# Side-chain requirements for a nanobody against a pyridoxamine 5'-phosphate oxidase N-terminal domain-containing protein

A surface that mixes hydrophobic side chains with charges of both signs poses a chemical problem: a binder must cover the former while replacing the water stripped from the latter. The site studied here, on a pyridoxamine 5'-phosphate oxidase N-terminal domain-containing protein, was such a surface.

Target sequence: MNYEEALPFLRKNHKGVVSTTRPDGSTHSSIVVCGIYREKPTFVSVYPKSQKIENLRRNPNCTLVSVTGDWRNYAVVEGTVLMTDYDSFDNESMRIKLREAYMSCSDTPHPNWEEYDKAMVQQKAVIVSIDPRRVYGLLR

Starting nanobody: DVQLQESGGGLVQAGGSLRLSCAASGSSTKLYGWGWWRQAPGKEREFVARILYGEGDYLADSVKGRFTISIDSAENTLALQMNRLKPEDTAVYYCFASVYRSYWGQGTQVTVSS

This is the structural model for those sequences.
Amino acid sequence: MNYEEALPFLRKNHKGVVSTTRPDGSTHSSIVVCGIYREKPTFVSVYPKSQKIENLRRNPNCTLVSVTGDWRNYAVVEGTVLMTDYDSFDNESMRIKLREAYMSCSDTPHPNWEEYDKAMVQQKAVIVSIDPRRVYGLLR
Amino acid sequence: DVQLQESGGGLVQAGGSLRLSCAASGSSTKLYGWGWWRQAPGKEREFVARILYGEGDYLADSVKGRFTISIDSAENTLALQMNRLKPEDTAVYYCFASVYRSYWGQGTQVTVSS
């Protein structure tokens, strides 16, 4: 399976698990809402000092498992992360990009975009995109 | 580990031009994004400009049409061409780069006199 084969599944399936590497080399895993933003597997972290973000800033290797709700179909993307954050962009640019990322990871628009924008600034949200290196899984 | 070093700051008359440079070095030098922030005394840091590979240039509204950002891949340097400078452009200008973490230079002073 290559990335192009997995892309339609990754675009439509928003349930995922992200695995990152702790300082001691052990694996940390967490549930994410994911999608495809600007042709890359993407999730948004709303807590930039979370364990997964701290791990990725030290070691950018990341594994995303995107899995269906019935647990029968999945795709795995291994790669290195690129981060879009408030260090990299001004608040207005981030507002636009965060709304775009939300729509890439959801099937419906946010019920209150002003409330979303405020929350993202307060939480210093980070858009995490994976540059894929290896893709595998089971698509029945 | 990326190290960034700015150069090209100085004193210039209003309406003049300056060109800032930022040299990148280190063991891992593939940079996704490269850019400039600035900070005037007593003010919060302000975004100026950024290049993202494959996405093009992003400039703050306050500098659009006056500033141009570019990368010299052969010398691994980022440049900021600043034209039609105003006293309001007076600040310390910081080079930054990011991929999965942020790297910052020490800053270079730009002073625009009226």
């Amino acid at each position: 399976m290559n990335y192009e084969e997995a892309l339609p599944f990754l675009r439509k399936n928003h349930k995922g698990v992200v695995s990152t590497t702790r300082p001691d080399g052990s694996t940390h895993s967490s549930i994410v809402v994911c999608g495809i933003y600007r042709e890359k597997p993407t999730f948004v972290s709303v807590y930039p000092k979370s364990q997964k973000i701290e791990n990725l800033r030290r070691n950018p290797n990341c594994t995303l498992v995107s899995v269906t709700g019935d647990w029968r179909n999945y795709a795995v993307v291994e790669g290195t992360v690129l981060m879009t954050d408030y260090d990299s962009f001004d608040n207005e640019s981030m507002r636009i990009k965060l709304r775009e990322a939300y729509m890439s990871c959801s099937d419906t628009p946010h019920p209150n975009w002003e409330e979303y924008d405020k929350a993202m600034v307060q939480q210093k949200a980070v858009i995490v995109s994976i540059d894929p290196r290896r893709v595998y899984g089971l698509l029945r | 580990d990326v190290q960034l070093q700015e150069s090209g700051g100085g004193l210039v008359q209003a309406g003049g031009s300056l060109r800032l440079s930022c040299a990148a070095s280190g063991s891992s030098t593939k940079l996704y994004g490269w850019g400039w922030w600035r900070q005037a005394p007593g003010k919060e840091r302000e975004f100026v400009a950024r290049i993202l590979y494959g996405e093009g240039d992003y400039l703050a509204d306050s500098v659009k049409g006056r500033f141009t950002i570019s990368i010299d891949s052969a010398e691994n340097t980022l440049a900021l061409q600043m034209n039609r400078l105003k006293p309001e452009d007076t600040a310390v200008y910081y080079c930054f780069a990011s991929v999965y973490r942020s790297y910052w230079g020490q800053g270079t002073q730009v002073t625009v006199s009226s």

All structures and binding outcomes were computed, and none was measured. Residues are numbered sequentially along each chain, without an antibody numbering scheme. A script chose the replacements, and each candidate was compared with the parent sequence, the best design up to that point. The starting nanobody had no reliably modelled position on the target.

## 1. Arg50Glu

The first candidate reversed a charge in the binder's CDR2, where Arg50 had no assignable contacts. Predicted binding went down, and the parent sequence was kept. The candidate could not be placed reliably either, so contacts offered no explanation.

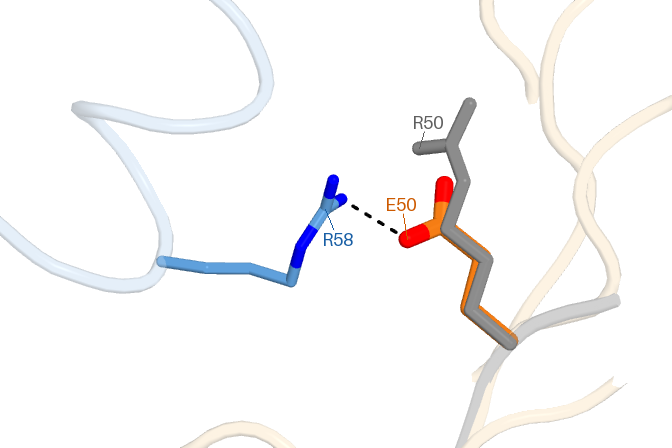
Arg50Glu near target Arg58, with the old binder laid onto the new pose (old side chain gray, new orange, target residues blue). Throughout, dashed lines are the polar contacts of just the one model drawn; only those that persist from model to model count as bonds in the text.

## 2. Val99Ile

Val99 in CDR3, likewise without defined contacts, was lengthened to isoleucine. Interaction with the target was predicted to be favoured, and this candidate became the parent sequence. A defined pose emerged, with Ile99 hydrogen-bonded backbone to backbone with target Met83. Since valine has the same backbone, the larger side chain may have helped seat CDR3 against this hydrophobic strand.

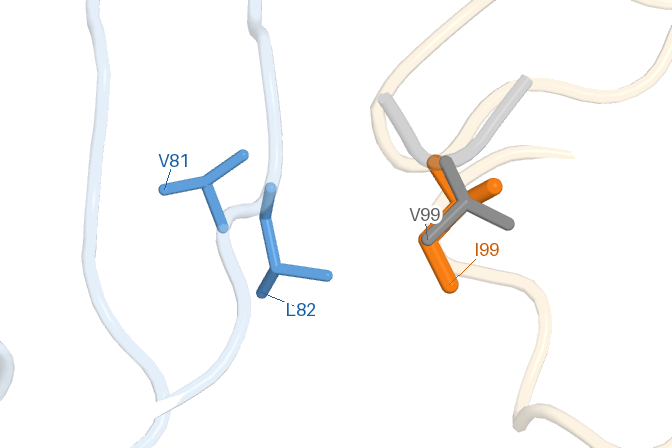
Val99Ile beside target Val81 and Leu82.

## 3. Tyr32Ile, Ser98Ala and Tyr100Lys

Tyr32 in CDR1 had rested on target Leu82 and Phe89. In CDR3, Ser98 had grazed target Ser88, while Tyr100 lay against target Arg57, Pro60 and Val81, with a backbone hydrogen bond to Arg57. Together the replacements strongly disfavoured complex formation in the model, and were discarded. No reliable pose remained. Lysine beside the target's arginine may have been repelled, although its effect was not isolated.

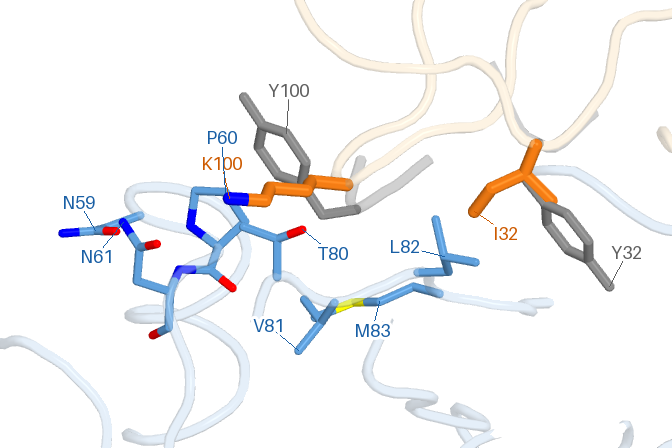
Tyr100Lys and Tyr32Ile laid onto the earlier design's pose, near target Pro60, Val81, Leu82 and Met83.

## 4. Tyr100Ser

Here only Tyr100 was replaced, removing the ring that covered target Arg57, Pro60 and Val81. Carrying serine, the binder formed a far weaker predicted interaction than the parent sequence, which was retained. The pose became undefined, suggesting that a small hydroxyl-bearing residue could not substitute for the broad aromatic surface.

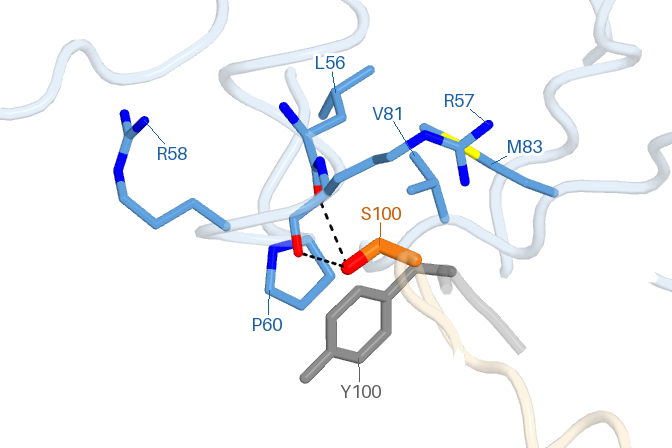
Tyr100Ser beside target Arg57, Pro60 and Val81.

## 5. Ser102Val

Ser102 in CDR3 had formed a hydrogen bond with target Ser88. The effect of valine was to reduce predicted binding sharply, and it was not adopted. The model no longer settled on a pose. Valine lacks a hydroxyl and probably suited this polar, aspartate-rich target loop poorly.

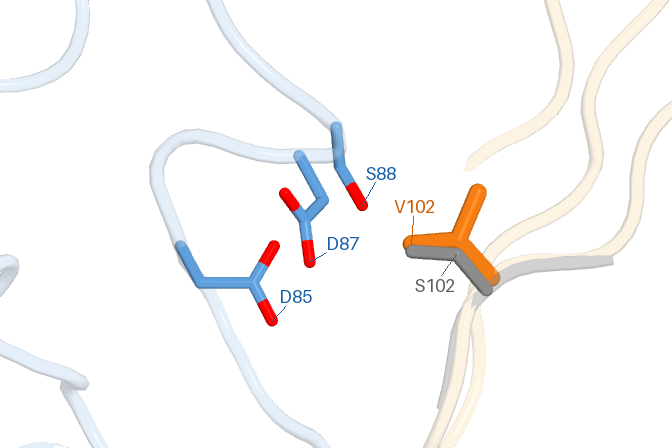
Ser102Val beside target Asp85, Asp87 and Ser88.

## 6. Arg50Lys

In the parent sequence, Arg50 now lay against target Phe89, formed a salt bridge with Asp90 and hydrogen-bonded to Ser93. With lysine, predicted binding fell steeply, so arginine stayed. The candidate had no dependable pose despite keeping the charge. Arginine's flat guanidinium group, with its several hydrogen-bond donors, could presumably serve these partners together as lysine's amine could not.

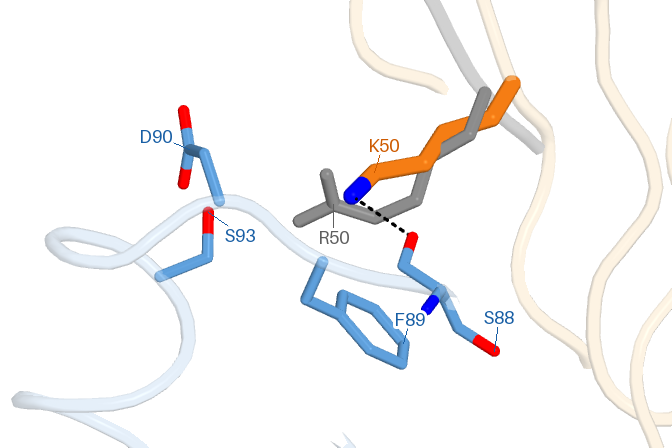
Arg50Lys beside target Phe89, Asp90 and Ser93.

## 7. Leu52Thr

Leu52 in CDR2 had leaned on target Phe89. With threonine, interaction was predicted to be strongly favoured, and the replacement was carried forward. Thr52 still touched Phe89. Elsewhere, binder Tyr32 gained a hydrogen bond to target Thr84 and framework Trp37 met target Asp90, although binder Arg50 approached the like charge of target Lys97. The smaller side chain may have let the surfaces settle closer together.

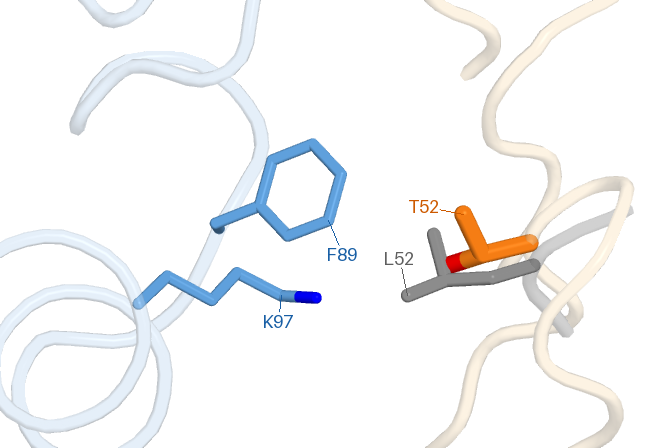
Leu52Thr with target Phe89 and Lys97.

## 8. Leu31Phe and Ser102Thr

Leu31 in CDR1 had no persistent target contact, and Ser102 by now only brushed target Asp87 and Ser88. The pair favoured complex formation in the model and entered the parent sequence. Phe31 made no lasting contact, whereas Thr102 packed against Asp87 and hydrogen-bonded to Ser88. Binder Tyr32 gained packing on target Thr84, and framework Trp37 and Arg45 bonded to the backbone of target Asp87 and Tyr86, respectively. Threonine has valine's shape but keeps a hydroxyl, which plausibly mattered, though Phe31 may also have contributed.

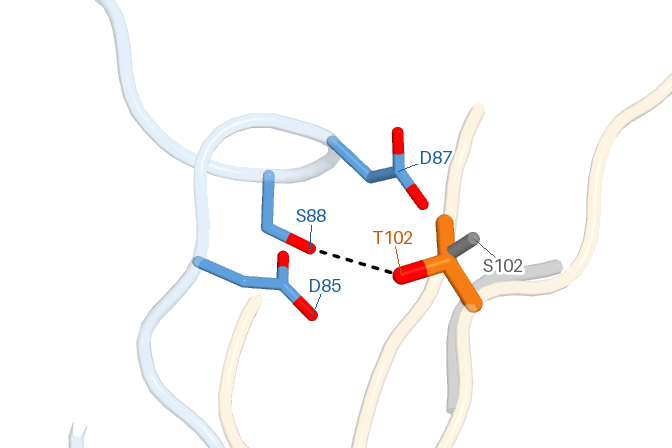
Ser102Thr beside target Asp85, Asp87 and Ser88.

## 9. Gly54Ala, Ile99Glu and Tyr100Arg

Gly54 in CDR2 had no regular partner, Ile99 bonded to the backbone of target Met83, and Tyr100 covered target Arg57, Pro60 and Val81. This candidate's predicted interaction was far weaker than that of the parent sequence, and it was dropped. It could not be placed with confidence. Charged residues along a hydrophobic strand were a likely cause, but the replacements could not be separated.

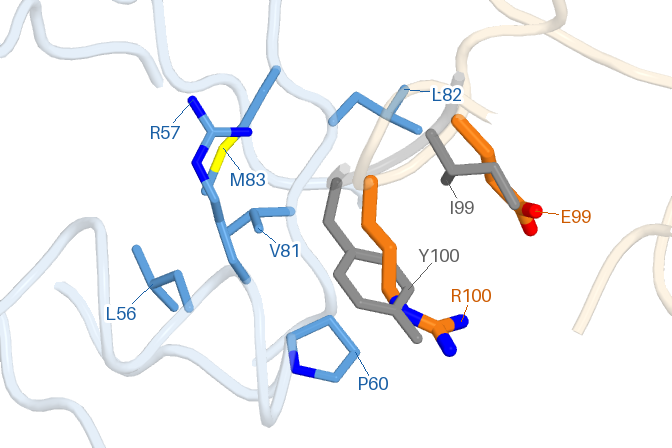
Tyr100Arg and Ile99Glu near target Arg57, Pro60, Val81, Leu82 and Met83.

## 10. Gly54Asp, Phe96Tyr and Tyr100Trp

Gly54 again lacked a partner, Phe96 in CDR3 rested on target Ser88, and Tyr100 occupied its usual patch. The combination did essentially nothing to predicted binding, and the parent sequence stood. Asp54 formed a salt bridge with target Arg38, Tyr96 added a hydrogen bond to the Ser88 backbone, and Trp100 preserved the tyrosine's contacts. Binder Tyr32, however, lost its packing on target Met83 and Thr84. Gains and losses may have cancelled.

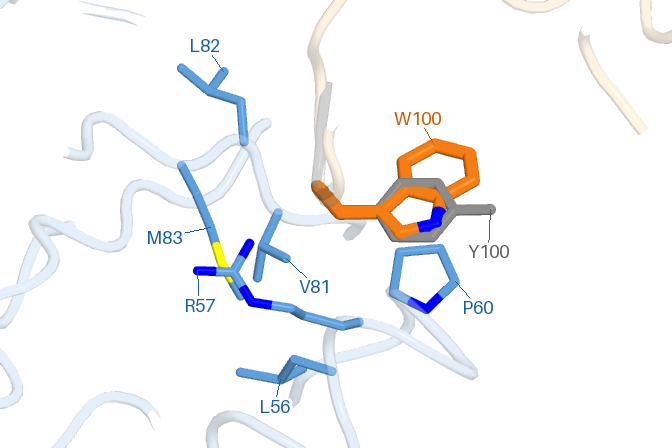
Tyr100Trp beside target Arg57, Pro60 and Val81.

## 11. Arg50His, Phe96Leu and Ser98Arg

Arg50 had engaged target Phe89, Asp90 and Ser93, while Phe96 packed against target Ser88 and Ser98 hydrogen-bonded to it. Predicted binding dropped greatly, and none of the replacements was kept. His50 retained only the Phe89 contact, and Leu96 still met Ser88. Arg98 reached Phe89 and the target's Met83 backbone instead of Ser88. Binder Trp37 gained contact with Ser88, but Tyr32 lost its hold on Met83 and Thr84. The missing polar bonds at position 50 probably contributed.

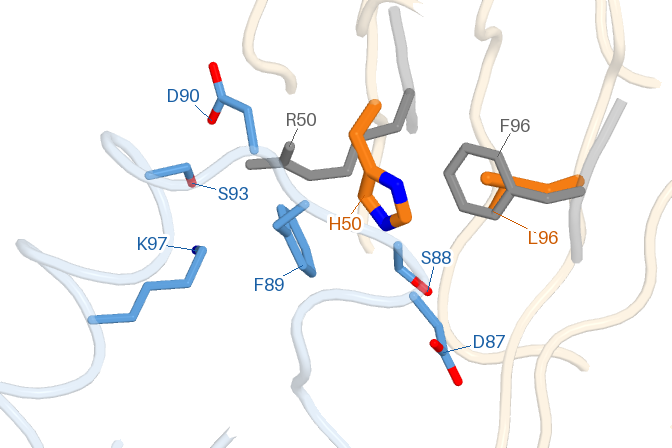
Arg50His and Phe96Leu near target Ser88, Phe89, Asp90 and Ser93.

## 12. Tyr32Glu, Gly33Thr and Trp34Val

In CDR1, Tyr32 had spanned target Leu82, Met83, Thr84 and Phe89, with a hydrogen bond to Thr84, whereas Gly33 and Trp34 had no stable target contacts. Interaction was predicted to be favoured, and all three replacements joined the parent sequence. Glu32 touched only Leu82, Thr33 met target Ser88, Val34 stayed clear of the target, and binder Ile99 gained packing on Leu82. These contacts did not readily explain the gain, which may have reflected a reshaped loop.

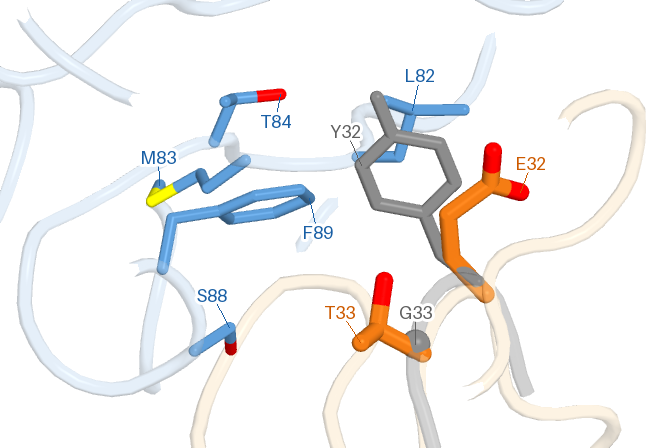
Tyr32Glu and Gly33Thr near target Leu82, Thr84, Ser88 and Phe89.

## 13. Tyr58His, Ile99Leu and Tyr100Lys

Binder Tyr58 in CDR2 had only skimmed target Asp90 and Ser93. Ile99 engaged target Leu82 and Met83, and Tyr100 covered Arg57, Pro60 and Val81. The set strongly disfavoured modelled complex formation and was rejected. No convincing pose was found. This was consistent with the earlier candidates bearing a positive charge at position 100, although the other replacements may have shared the responsibility.

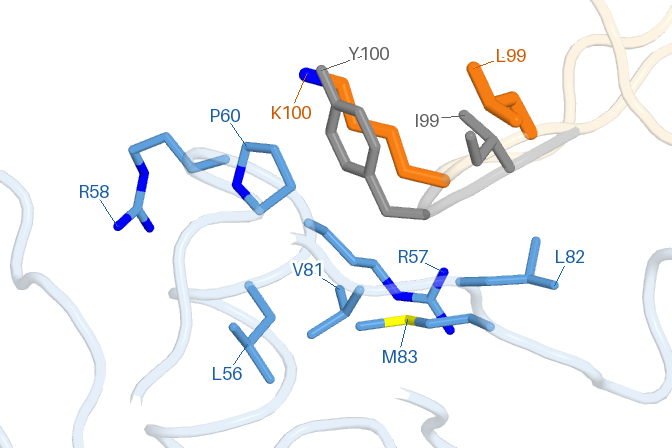
Tyr100Lys and Ile99Leu near target Arg57, Pro60, Val81, Leu82 and Met83.

## 14. Ile99Phe, Tyr100Val and Arg101Ser

Ile99 and Tyr100 had the contacts just described, and neighbouring Arg101 lay against target Arg57. Carrying these replacements, the binder was predicted to interact far more weakly than the parent sequence, which remained in place. Phe99 and Val100 kept their predecessors' partners and backbone hydrogen bonds, while Ser101 scarcely reached Arg57. Contacts thus explained little of the loss, though the smaller residues at 100 and 101 probably buried less surface.

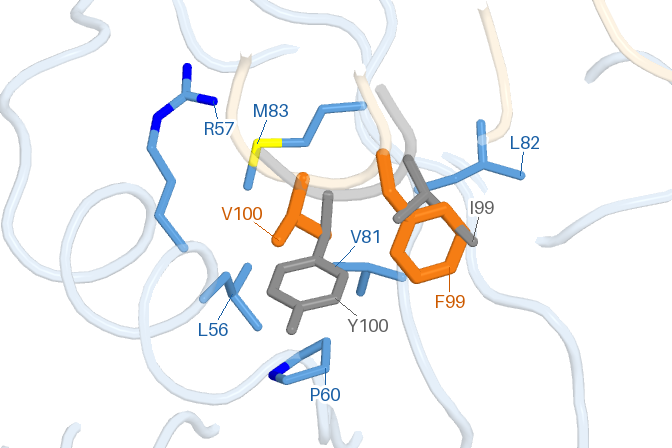
Tyr100Val and Ile99Phe near target Arg57, Pro60, Val81, Leu82 and Met83.

## 15. Arg50Gln, Ser98Glu and Ile99Ala

Arg50 had held target Phe89, Asp90 and Ser93, Ser98 had bonded to Ser88, and Ile99 had engaged Leu82 and Met83. The effect was to reduce predicted binding severely, leaving the parent sequence unchanged. The pose was lost. Removing the salt bridge, placing a carboxylate near the target's acidic loop and shortening a hydrophobic side chain could each have contributed.

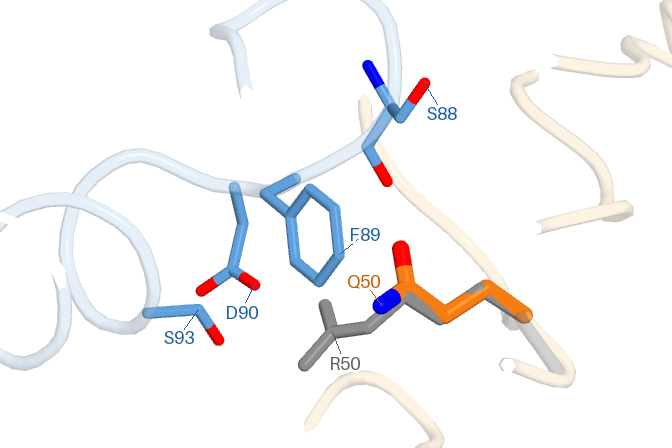
Arg50Gln laid onto the earlier design's pose, near target Phe89, Asp90 and Ser93.

## The resulting design and the demands of the site

Candidate 12 was the best overall, with a confidently modelled interface and far better predicted binding than the starting nanobody. It carried Leu31Phe, Tyr32Glu, Gly33Thr, Trp34Val, Leu52Thr, Val99Ile and Ser102Thr.

Final sequence: DVQLQESGGGLVQAGGSLRLSCAASGSSTKFETVGWWRQAPGKEREFVARITYGEGDYLADSVKGRFTISIDSAENTLALQMNRLKPEDTAVYYCFASIYRTYWGQGTQVTVSS

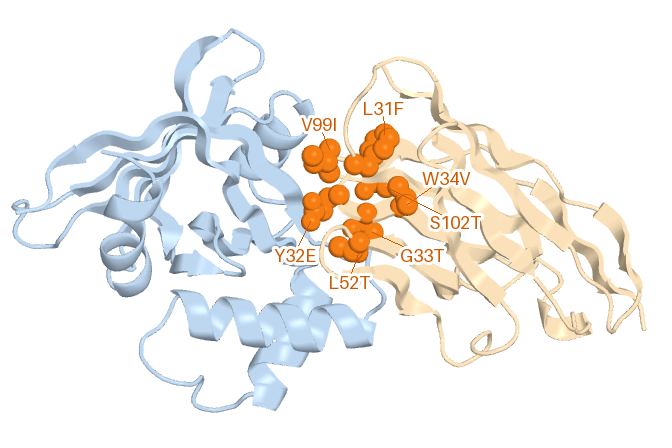
The final complex, with the target pale blue, the binder pale orange and side chains differing from the start as orange spheres.

Along the target's strand, the predictions favoured isoleucine at binder position 99, beside Leu82 and Met83, and a large aromatic at 100, over Arg57, Pro60 and Val81. Tyrosine served there, and tryptophan appeared tolerable in combination.

At the target's acidic loop, they favoured arginine at binder position 50, facing Phe89, Asp90 and Ser93, and the smaller threonine over leucine at 52. Small hydroxyl-bearing residues appeared suitable at 98 and 102, near Ser88 and Asp87, although Thr102 kept only its Asp87 packing in the final model. Framework Trp37, Arg45, Phe47 and Trp104 also met this loop, and binder Glu55 formed salt bridges with target Arg38 and Lys97, but none of these was varied.

The predictions argued against replacing Arg50, even with lysine, against valine at 102, and against small or positively charged residues at 100, although only serine was tested there alone.